# Residue replacements in an antibody Fv directed at a DUF4406 protein

The target is a DUF4406 domain-containing protein from Planctomycetota: MRKRVYISGPLTSSGNVRENLEAAMGAARALIEAGFAPFCPHLTYHVDPGEDIPHSTWMEIELPWVSVADGVLLLPGESVGADIECEHARQLGIPVFNSVADLVDHFTLKSAAA

Starting Fv, numbered sequentially along each chain: VH: QVQLVQSGAELKKPGSSVKVSCKASGYDITGRHMNWVKQAPGQGLEWIGRIKAGRDVTHYNQDFKDKATLTVDKSTNTAYMELSSLRSEDTAVYYCARGPDTLPLDWGQGTLVTVSS VL: DIQMTQSPSTLSASVGDRVTITCKASENISFFLSWYQQKPGKAPKLLIYGASILHTGVPSRFSGSGSGTDFTLTISSLQPDDFATYYCGQSKGDQVTFGQGTKVEVK

The two are predicted to dock like this:
């Protein structure tokens, strides 16, 4: 079964929303090609493009999905939401990675050593 | 390095208005939030409201919705707060505070507004 | 509106003391709690966000804990620079509300 990877990073909090979506979708594609099961919460932007739903509601929806991930991929950029997600992951012992390459190495090296 | 520089102290008469500026540097305010906070002499912090630059979406503390108006000038990277119908209880230091999200993260130095006859 | 209640309102302490400040929310705010430090004549300075995440450059003697309605700021060994007023603030939903403040002063 593919390892589950939660993609954490800015969407509406900093920078351009379009660029943030593109970065997250690019990361999701890279994870698919590397044999993982990515969860890209950035795509939920299309549920509420008017940003009527409070950020805290999105966090309450997203944190349960962090809890079931095998790893978190942290994208660059300022995001309090991403910081909270990563802290939640660390408290649960879920590893946080800053690149797809490091994430791939971790799960490949761990598998090879077994 | 993020920096918020606010306009200087204001001395105002009751019934007038004041517009406080908050010039941001080190980042582009477009697509980000700016909070405004009141602190009356010897008092705590009271949130006035927030504006998200771009579409200029605002949220106000109900207590300030008829008092404060928040705007942004993206071309000068500057946020503004206008207080109308000034009264003595509007005497306070007013802060702008930016955040990538709704969190007041980096704060301006404050602007003292004094309202007296 | 979510009400934030800090205690104590004033705290007298000596250098080296362990200081604990509490903040109670009137309803569940999950992790959306921040702590600020303010010295006279200065703007507030963020210490802790997300209930427990230490802001960059803040000394490790500061820590935050709690979730839901009950939150704690701890200073493990009070330093001379730590005499100040501390505020909690919640940022759940569309509103921000602050506690009334806790003044930490020299014993």
């Amino acid at each position: 079964m593919r390892k589950r990877v939660y993609i954490s990073g800015p969407l509406t909090s900093s920078g351009n929303v379009r660029e943030n979506l593109e970065a997250a979708m690019g990361a999701a594609r890279a994870l698919i090609e590397a044999g993982f099961a990515p969860f890209c919460p950035h795509l939920t932007y299309h549920v509420d493009p008017g940003e009527d739903i409070p950020h805290s509601t999105w966090m309450e929806i997203e944190l349960p999905w962090v809890s079931v991930a095998d790893g978190v991929l942290l994208l660059p950029g300022e995001s309090v939401g991403a910081d909270i997600e990563c802290e939640h992951a660390r408290q649960l012992g879920i590893p946080v990675f800053n690149s797809v390459a490091d994430l791939v190495d971790h799960f490949t090296l761990k598998s090879a050593a077994a | 390095q993020v920096q918020l520089v606010q306009s200087g102290a204001e001395l105002k008469k009751p019934g007038s208005s004041v517009k406080v500026s908050c010039k941001a540097s080190g980042y582009d305010i477009t697509g980000r939030h700016m909070n405004w906070v009141k602190q009356a002499p010897g008092q705590g912090l009271e949130w006035i409201g927030r504006i998200k630059a771009g579409r200029d979406v605002t949220h106000y503390n109900q207590d300030f919705k008829d008092k404060a108006t928040l705007t942004v000038d993206k071309s000068t990277n500057t946020a503004y707060m206008e207080l109308s119908s000034l009264r003595s209880e509007d005497t306070a230091v007013y802060y702008c505070a930016r955040g990538p999200d709704t969190l007041p993260l980096d704060w301006g130095q404050g602007t003292l507004v004094t309202v007296s006859s | 509106d979510i009400q934030m209640t800090q205690s104590p309102s004033t705290l007298s302490a000596s250098v080296g003391d362990r200081v604990t400040i509490t903040c109670k929310a009137s309803e569940n705010i999950s992790f959306f709690l921040s702590w600020y430090q303010q010295k006279p004549g200065k703007a507030p300075k963020l210490l802790i966000y997300g209930a427990s995440i230490l802001h960059t450059g803040v000394p490790s003697r500061f820590s935050g804990s709690g979730s839901g309605t009950d939150f704690t700021l701890t200073i493990s060994s009070l330093q001379p620079d730590d005499f100040a007023t501390y505020y909690c603030g919640q940022s759940k939903g569309d509103q921000v509300t602050f506690g009334q403040g806790t003044k930490v002063e020299v014993k």

All structures and binding outcomes here are predictions; none comes from measurement.

## 1. VL Ser30→Asn + VL Asp94→Phe

VL Ser30 only grazes target Glu60, and VL Asp94 has no stable contact. As long as this pair is included, the binder is predicted to outbind the starting design, so the variant becomes the running best.

VL Asn30 hydrogen-bonds to Glu60, while VL Phe94 rests against target Asp52, Ile53 and Pro54. A ring probably suits this acidic, partly nonpolar loop better than a carboxylate, although either replacement could supply the gain.

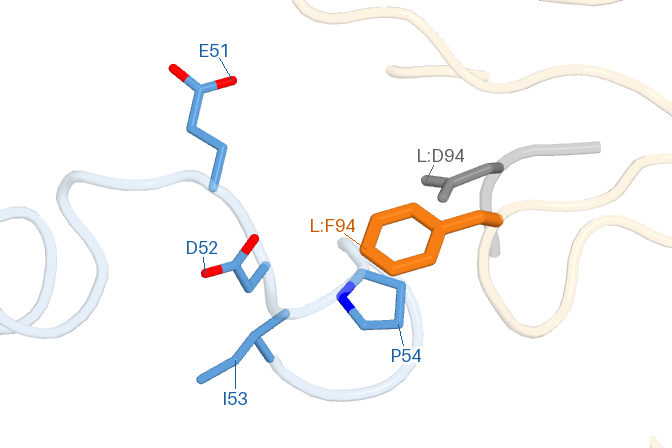
VL Asp94→Phe beside target Glu51 to Pro54, with the old side chain gray, the new one orange and target residues blue. The close-ups each come from a single predicted structure, whose polar contacts are dashed; only those that persist from model to model count as bonds in the text.

## 2. VH Lys52→Tyr + VL Tyr49→Asp

VH Lys52 forms a salt bridge with target Glu51; VL Tyr49 lies against target Val80 and Asp83, hydrogen-bonding to the latter. For this binder, the pair is computed to be binding-neutral, and it is not kept.

VH Tyr52 meets target Thr12 instead, and VL Asp49 keeps Val80 but puts a like charge near Asp83. New hydrogen bonds from VH Arg55 to target Tyr45 may offset the poorer electrostatics.

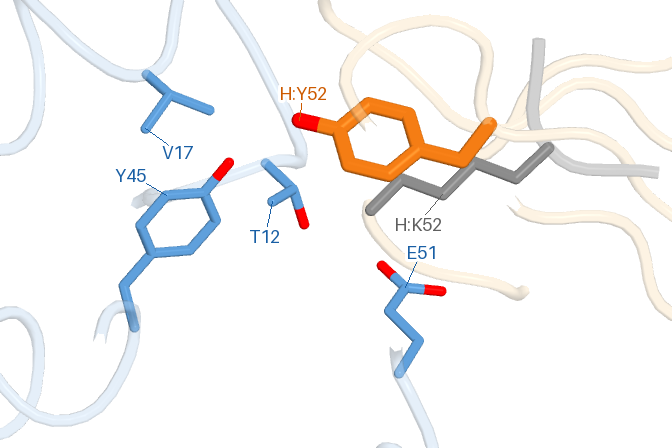
VH Lys52→Tyr with target Thr12, Val17, Tyr45 and Glu51.

## 3. VH Arg55→Ser + VL Phe94→Met

VH Arg55 hydrogen-bonds to the backbone of target Pro49, and VL Phe94 covers target Asp52 to Pro54. The replacements are expected to leave binding as is, and the running best stands.

VH Ser55 merely brushes target Glu51, while VL Met94 covers the same residues as the ring. Nonpolar bulk, aromatic or not, appears sufficient there.

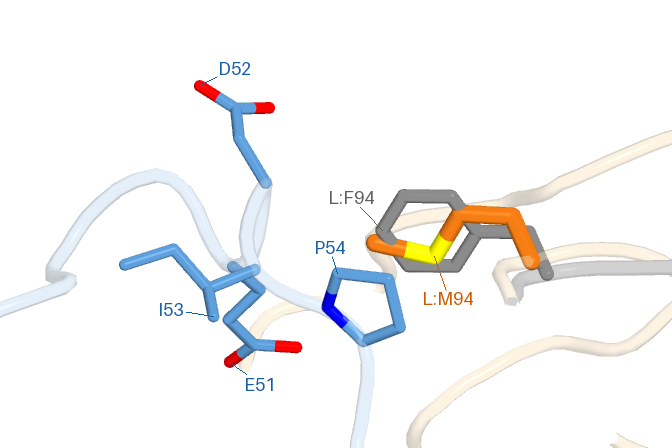
VL Phe94→Met beside target Glu51 to Pro54.

## 4. VH Arg98→Ala + VL Asn30→His

VH Arg98 forms a salt bridge with target Glu78, and VL Asn30 hydrogen-bonds to target Glu60. After these replacements, the binder shows a predicted loss in affinity relative to the running best, and both are dropped.

VL His30 preserves the hydrogen bond, but VH Ala98 makes no lasting contact. Removing the charge is the likelier cost, even though VH Arg32 takes over Glu78.

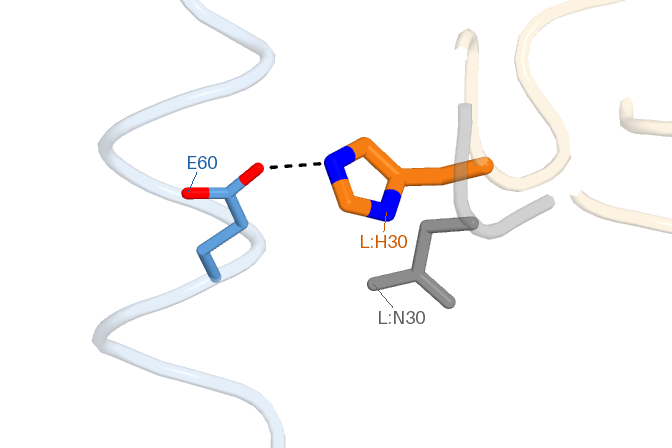
VL Asn30→His with target Glu60.

## 5. VH Arg32→His + VH Asp101→Arg

VH Arg32 hydrogen-bonds to the target backbone at Thr12, Ser13 and Gly15. VH Asp101 touches target His55 and bonds to the Gly81 backbone. With this pair, the modelled binder grips the target worse, so neither replacement is retained.

VH His32 keeps most of its loop contacts, whereas VH Arg101 stays against His55 but loses Gly81. Arginine cannot accept a hydrogen bond from a backbone amide as a carboxylate can, which may explain the decline.

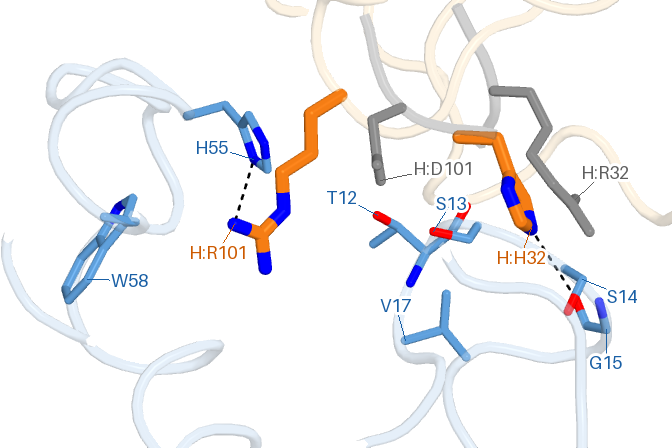
VH Arg32→His + VH Asp101→Arg with target Thr12 to Gly15 and His55.

## 6. VH Arg32→Asn + VL Phe31→Ile

VH Arg32 engages target Thr12 to Gly15, and VL Phe31 contacts target Leu63 and Ile84. Due to these replacements, the predicted interaction is reinforced, and both carry forward.

VH Asn32 only skims target Ser13, and VL Ile31 keeps just Ile84. These sparser contacts do not explain the gain. It may be indirect, since VH Lys52 now bonds to the target Thr12 backbone and VH Asp101 regains target Val80.

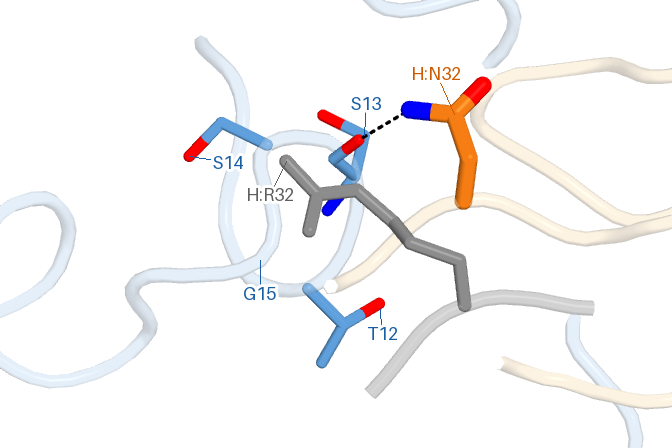
VH Arg32→Asn with target Thr12 to Gly15.

## 7. VH Leu103→Met + VL Phe32→Met

VH Leu103 touches target Val80; VL Phe32 lies along a target helix at Ser56, Met59 and Glu60. As long as both methionines are included, the binder is expected to underperform the running best, which stays unchanged.

VH Met103 disengages, VL Met32 retains only Ser56, and VL Lys92 loses its salt bridge to Glu60. Flexible chains probably fit these surfaces less well than the branched and aromatic originals.

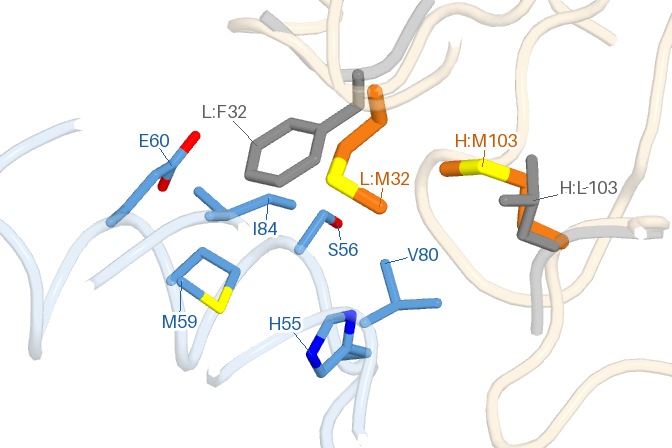
VL Phe32→Met + VH Leu103→Met with target Ser56, Met59, Glu60 and Val80.

## 8. VL Lys92→Met + VL Phe94→Gly

VL Lys92 pairs with target Glu60, and VL Phe94 spans target Asp52 to Pro54. For this binder, the combination is predicted to hinder binding and is discarded.

VL Met92 scarcely reaches target Ser56 and Glu60, and VL Gly94 has only marginal contact with Pro54. Both the lost polar bond and the lost nonpolar cover plausibly contribute.

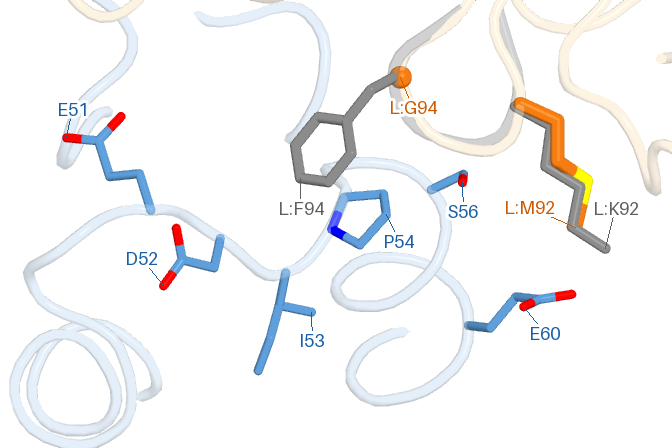
VL Lys92→Met + VL Phe94→Gly with target Glu51 to Pro54, Ser56 and Glu60.

## 9. VH Val57→Ile + VH Pro100→Val

VH Val57 has no persistent contact, while VH Pro100 sits against target Ser13, Glu78 and Val80. The pair is expected to improve binding and joins the running best.

The longer VH Ile57 reaches target Glu51, and VH Val100 exchanges Ser13 for Ser79. VH Gly31 also gains a backbone hydrogen bond with target Gly15. Added reach, release of proline's backbone constraint, or both may seat the loops better.

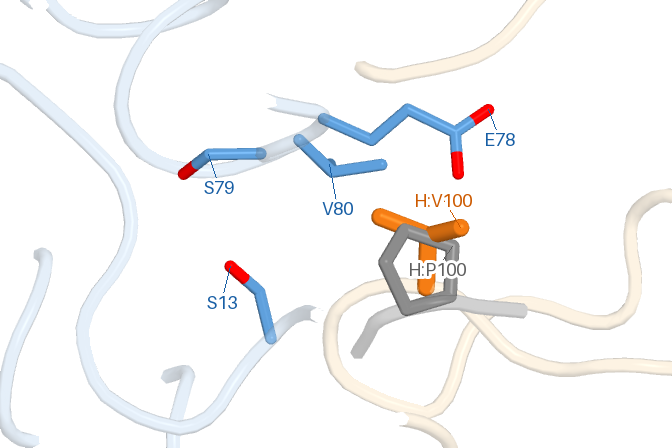
VH Pro100→Val with target Ser13 and Glu78 to Val80.

## 10. VH Arg98→Lys + VL Gly93→Tyr

VH Arg98 pairs with target Glu78, and the VL Gly93 backbone hydrogen-bonds to target Ser56. After these replacements, computed affinity falls below that of the running best, and neither is kept.

VH Lys98 maintains the salt bridge. VL Tyr93 leans on target Pro54, and the Ser56 bond shifts to the VL Lys92 backbone, suggesting that the bulky ring distorts a turn suited to glycine.

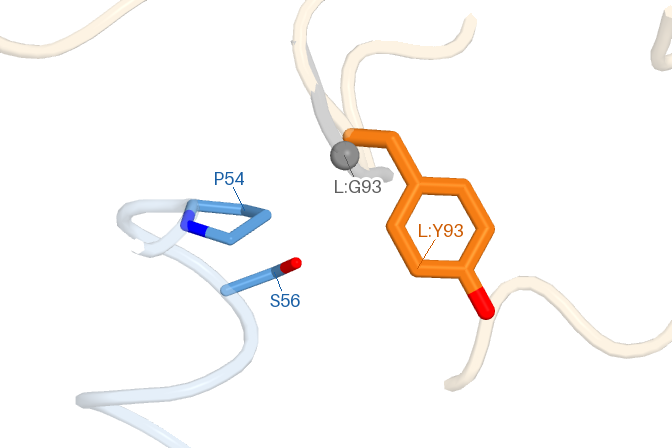
VL Gly93→Tyr with target Pro54 and Ser56.

## 11. VH Leu105→Val + VL Lys92→Tyr + VL Val96→Ile

VH Leu105 grazes target Glu78, VL Lys92 pairs with target Glu60, and VL Val96 lacks a regular partner. With all three replacements, the binder is predicted to grip the target better and becomes the running best.

VL Tyr92 lies against target Ser56 and Glu60 and hydrogen-bonds to the latter, while VH His33 and VH His59 gain bonds to target Glu51. Tyrosine's mix of broad surface and hydroxyl donor may help. VH Val105 and VL Ile96 make no stable contact but could act indirectly.

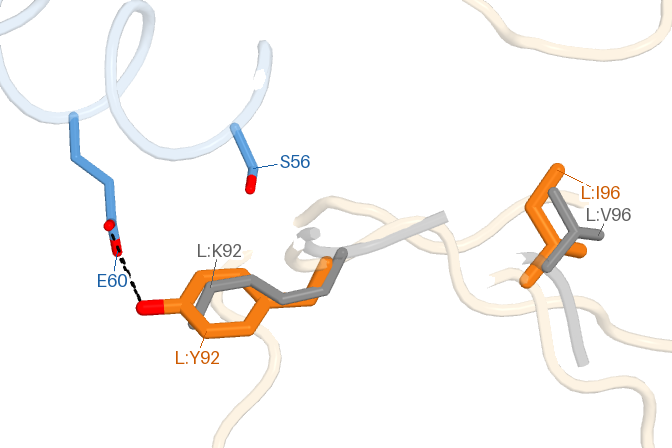
VL Lys92→Tyr + VL Val96→Ile with target Ser56 and Glu60.

## 12. VH Ile57→Val + VH Val100→Pro + VL Tyr92→Lys

VH Ile57 contacts target Gly50 and Glu51, VH Val100 target Glu78 to Val80, and VL Tyr92 target Ser56 and Glu60. Due to these reversions, the modelled interaction is severely undermined, and the running best stands.

VH Val57 loses contact, VH Pro100 returns from Ser79 to Ser13, and VL Lys92 restores its salt bridge at the expense of packing. The three outgoing side chains appear to matter as a group, though their shares are unresolved.

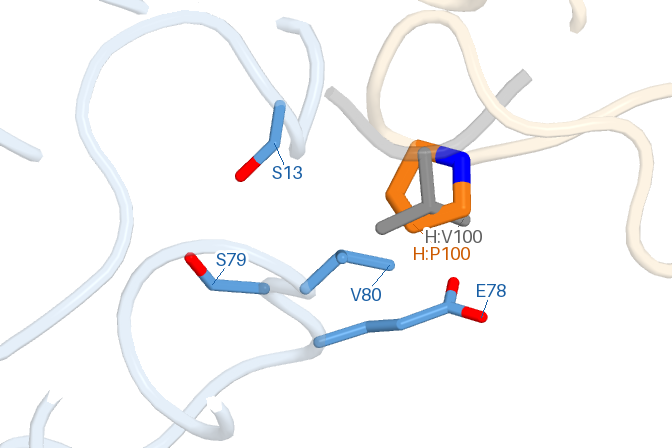
VH Val100→Pro with target Ser13 and Glu78 to Val80.

## 13. VH Gly99→Ser + VH Asp101→Gly + VL Tyr49→Phe

VH Gly99 brushes target Ser13. VH Asp101 hydrogen-bonds to target Ser79 and the Val80 and Gly81 backbone, and VL Tyr49 to target Asp83. As long as these replacements are included, the binder is predicted to fall far short of the running best, so they are dropped.

VH Ser99 remains peripheral, VH Gly101 makes only a backbone bond to Ser13, and VL Phe49 still packs but cannot bond to Asp83. Losing a carboxylate that seems to cap the start of a target helix is a likely cost, perhaps compounded by the missing hydroxyl.

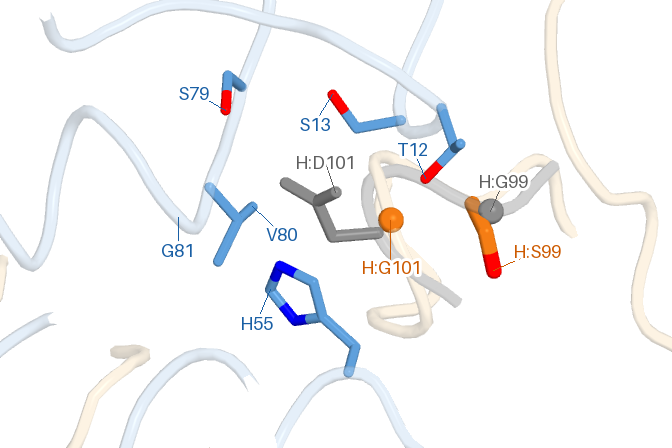
VH Gly99→Ser + VH Asp101→Gly with target Ser13, His55 and Ser79 to Gly81.

## 14. VH Gly99→Val + VL Tyr49→Arg

VH Gly99 hardly meets target Ser13, while VL Tyr49 engages target Val80 and Asp83. For this binder, the pair is computed to hinder binding and is not adopted.

VL Arg49 keeps both partners and forms a salt bridge with Asp83, so its contacts do not explain the loss. VH Val99 adds no contact and may crowd its neighbors, as VH Asn32 loses target Ser14.

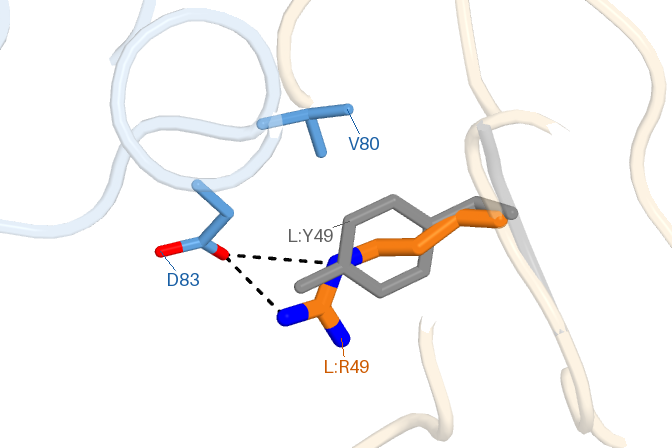
VL Tyr49→Arg with target Val80 and Asp83.

## 15. VH Asp101→Gln + VL Ile31→Met

VH Asp101 bonds to target Ser79 through Gly81, and VL Ile31 rests on target Ile84. After these replacements, the binder shows a predicted loss in affinity, and the running best is retained.

VH Gln101 preserves those hydrogen bonds and adds one to target His55, but no longer packs against Val80; VL Met31 keeps Ile84. A short, charged group may suit the helix start better, although the flexible methionine could also be responsible.

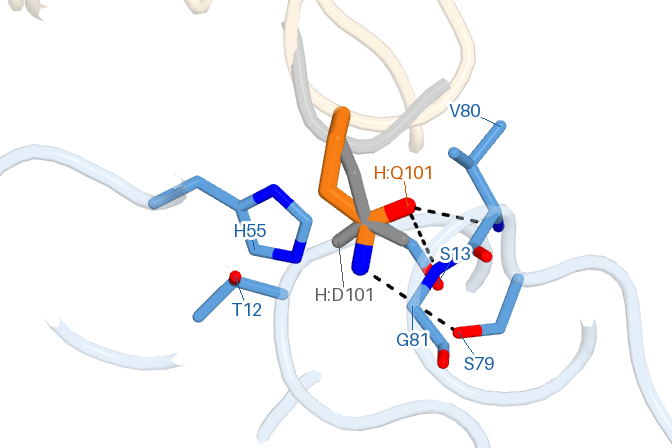
VH Asp101→Gln with target Ser13, His55 and Ser79 to Gly81.

## Final design and target preferences

Variant 11 is the overall best, combining the replacements of variants 1, 6, 9 and 11, and is predicted to bind far better than the start.

Final sequence: VH: QVQLVQSGAELKKPGSSVKVSCKASGYDITGNHMNWVKQAPGQGLEWIGRIKAGRDITHYNQDFKDKATLTVDKSTNTAYMELSSLRSEDTAVYYCARGVDTLPVDWGQGTLVTVSS VL: DIQMTQSPSTLSASVGDRVTITCKASENINIFLSWYQQKPGKAPKLLIYGASILHTGVPSRFSGSGSGTDFTLTISSLQPDDFATYYCGQSYGFQITFGQGTKVEVK

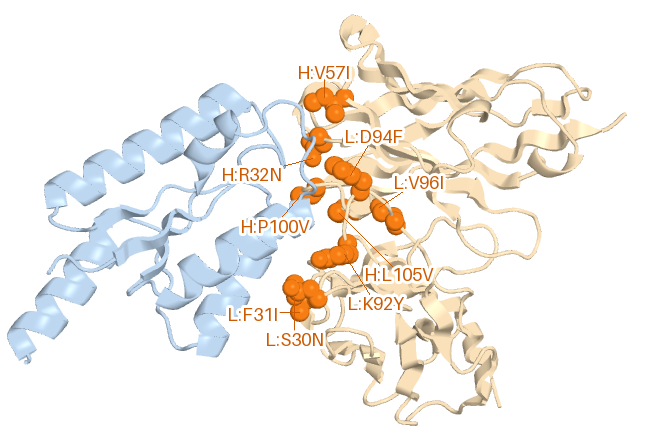
The final complex, with the target pale blue, the binder pale orange and side chains that differ from the start as orange spheres.

The predictions favor a short carboxylate at VH 101 facing target Ser79 to Gly81, a positive charge at VH 98 for target Glu78, and hydrogen-bond donors at VL 30 and VL 92 for target Glu60. Around these, they favor nonpolar bulk at VL 94, aromatic rings at VL 32, VL 49 and VL 92, and branched aliphatic chains at VH 57, VH 100 and VL 31.

They argue against replacing VH Asp101, stripping the side chain from VH 98 or VL 94, and enlarging VL Gly93 or VH Gly99. Although the site is acidic, a salt bridge is no guarantee of better predicted binding: variants with tyrosine at VL 49 or VL 92 fare better than those with a basic residue there. Because every variant combines replacements, each single-position preference remains an inference.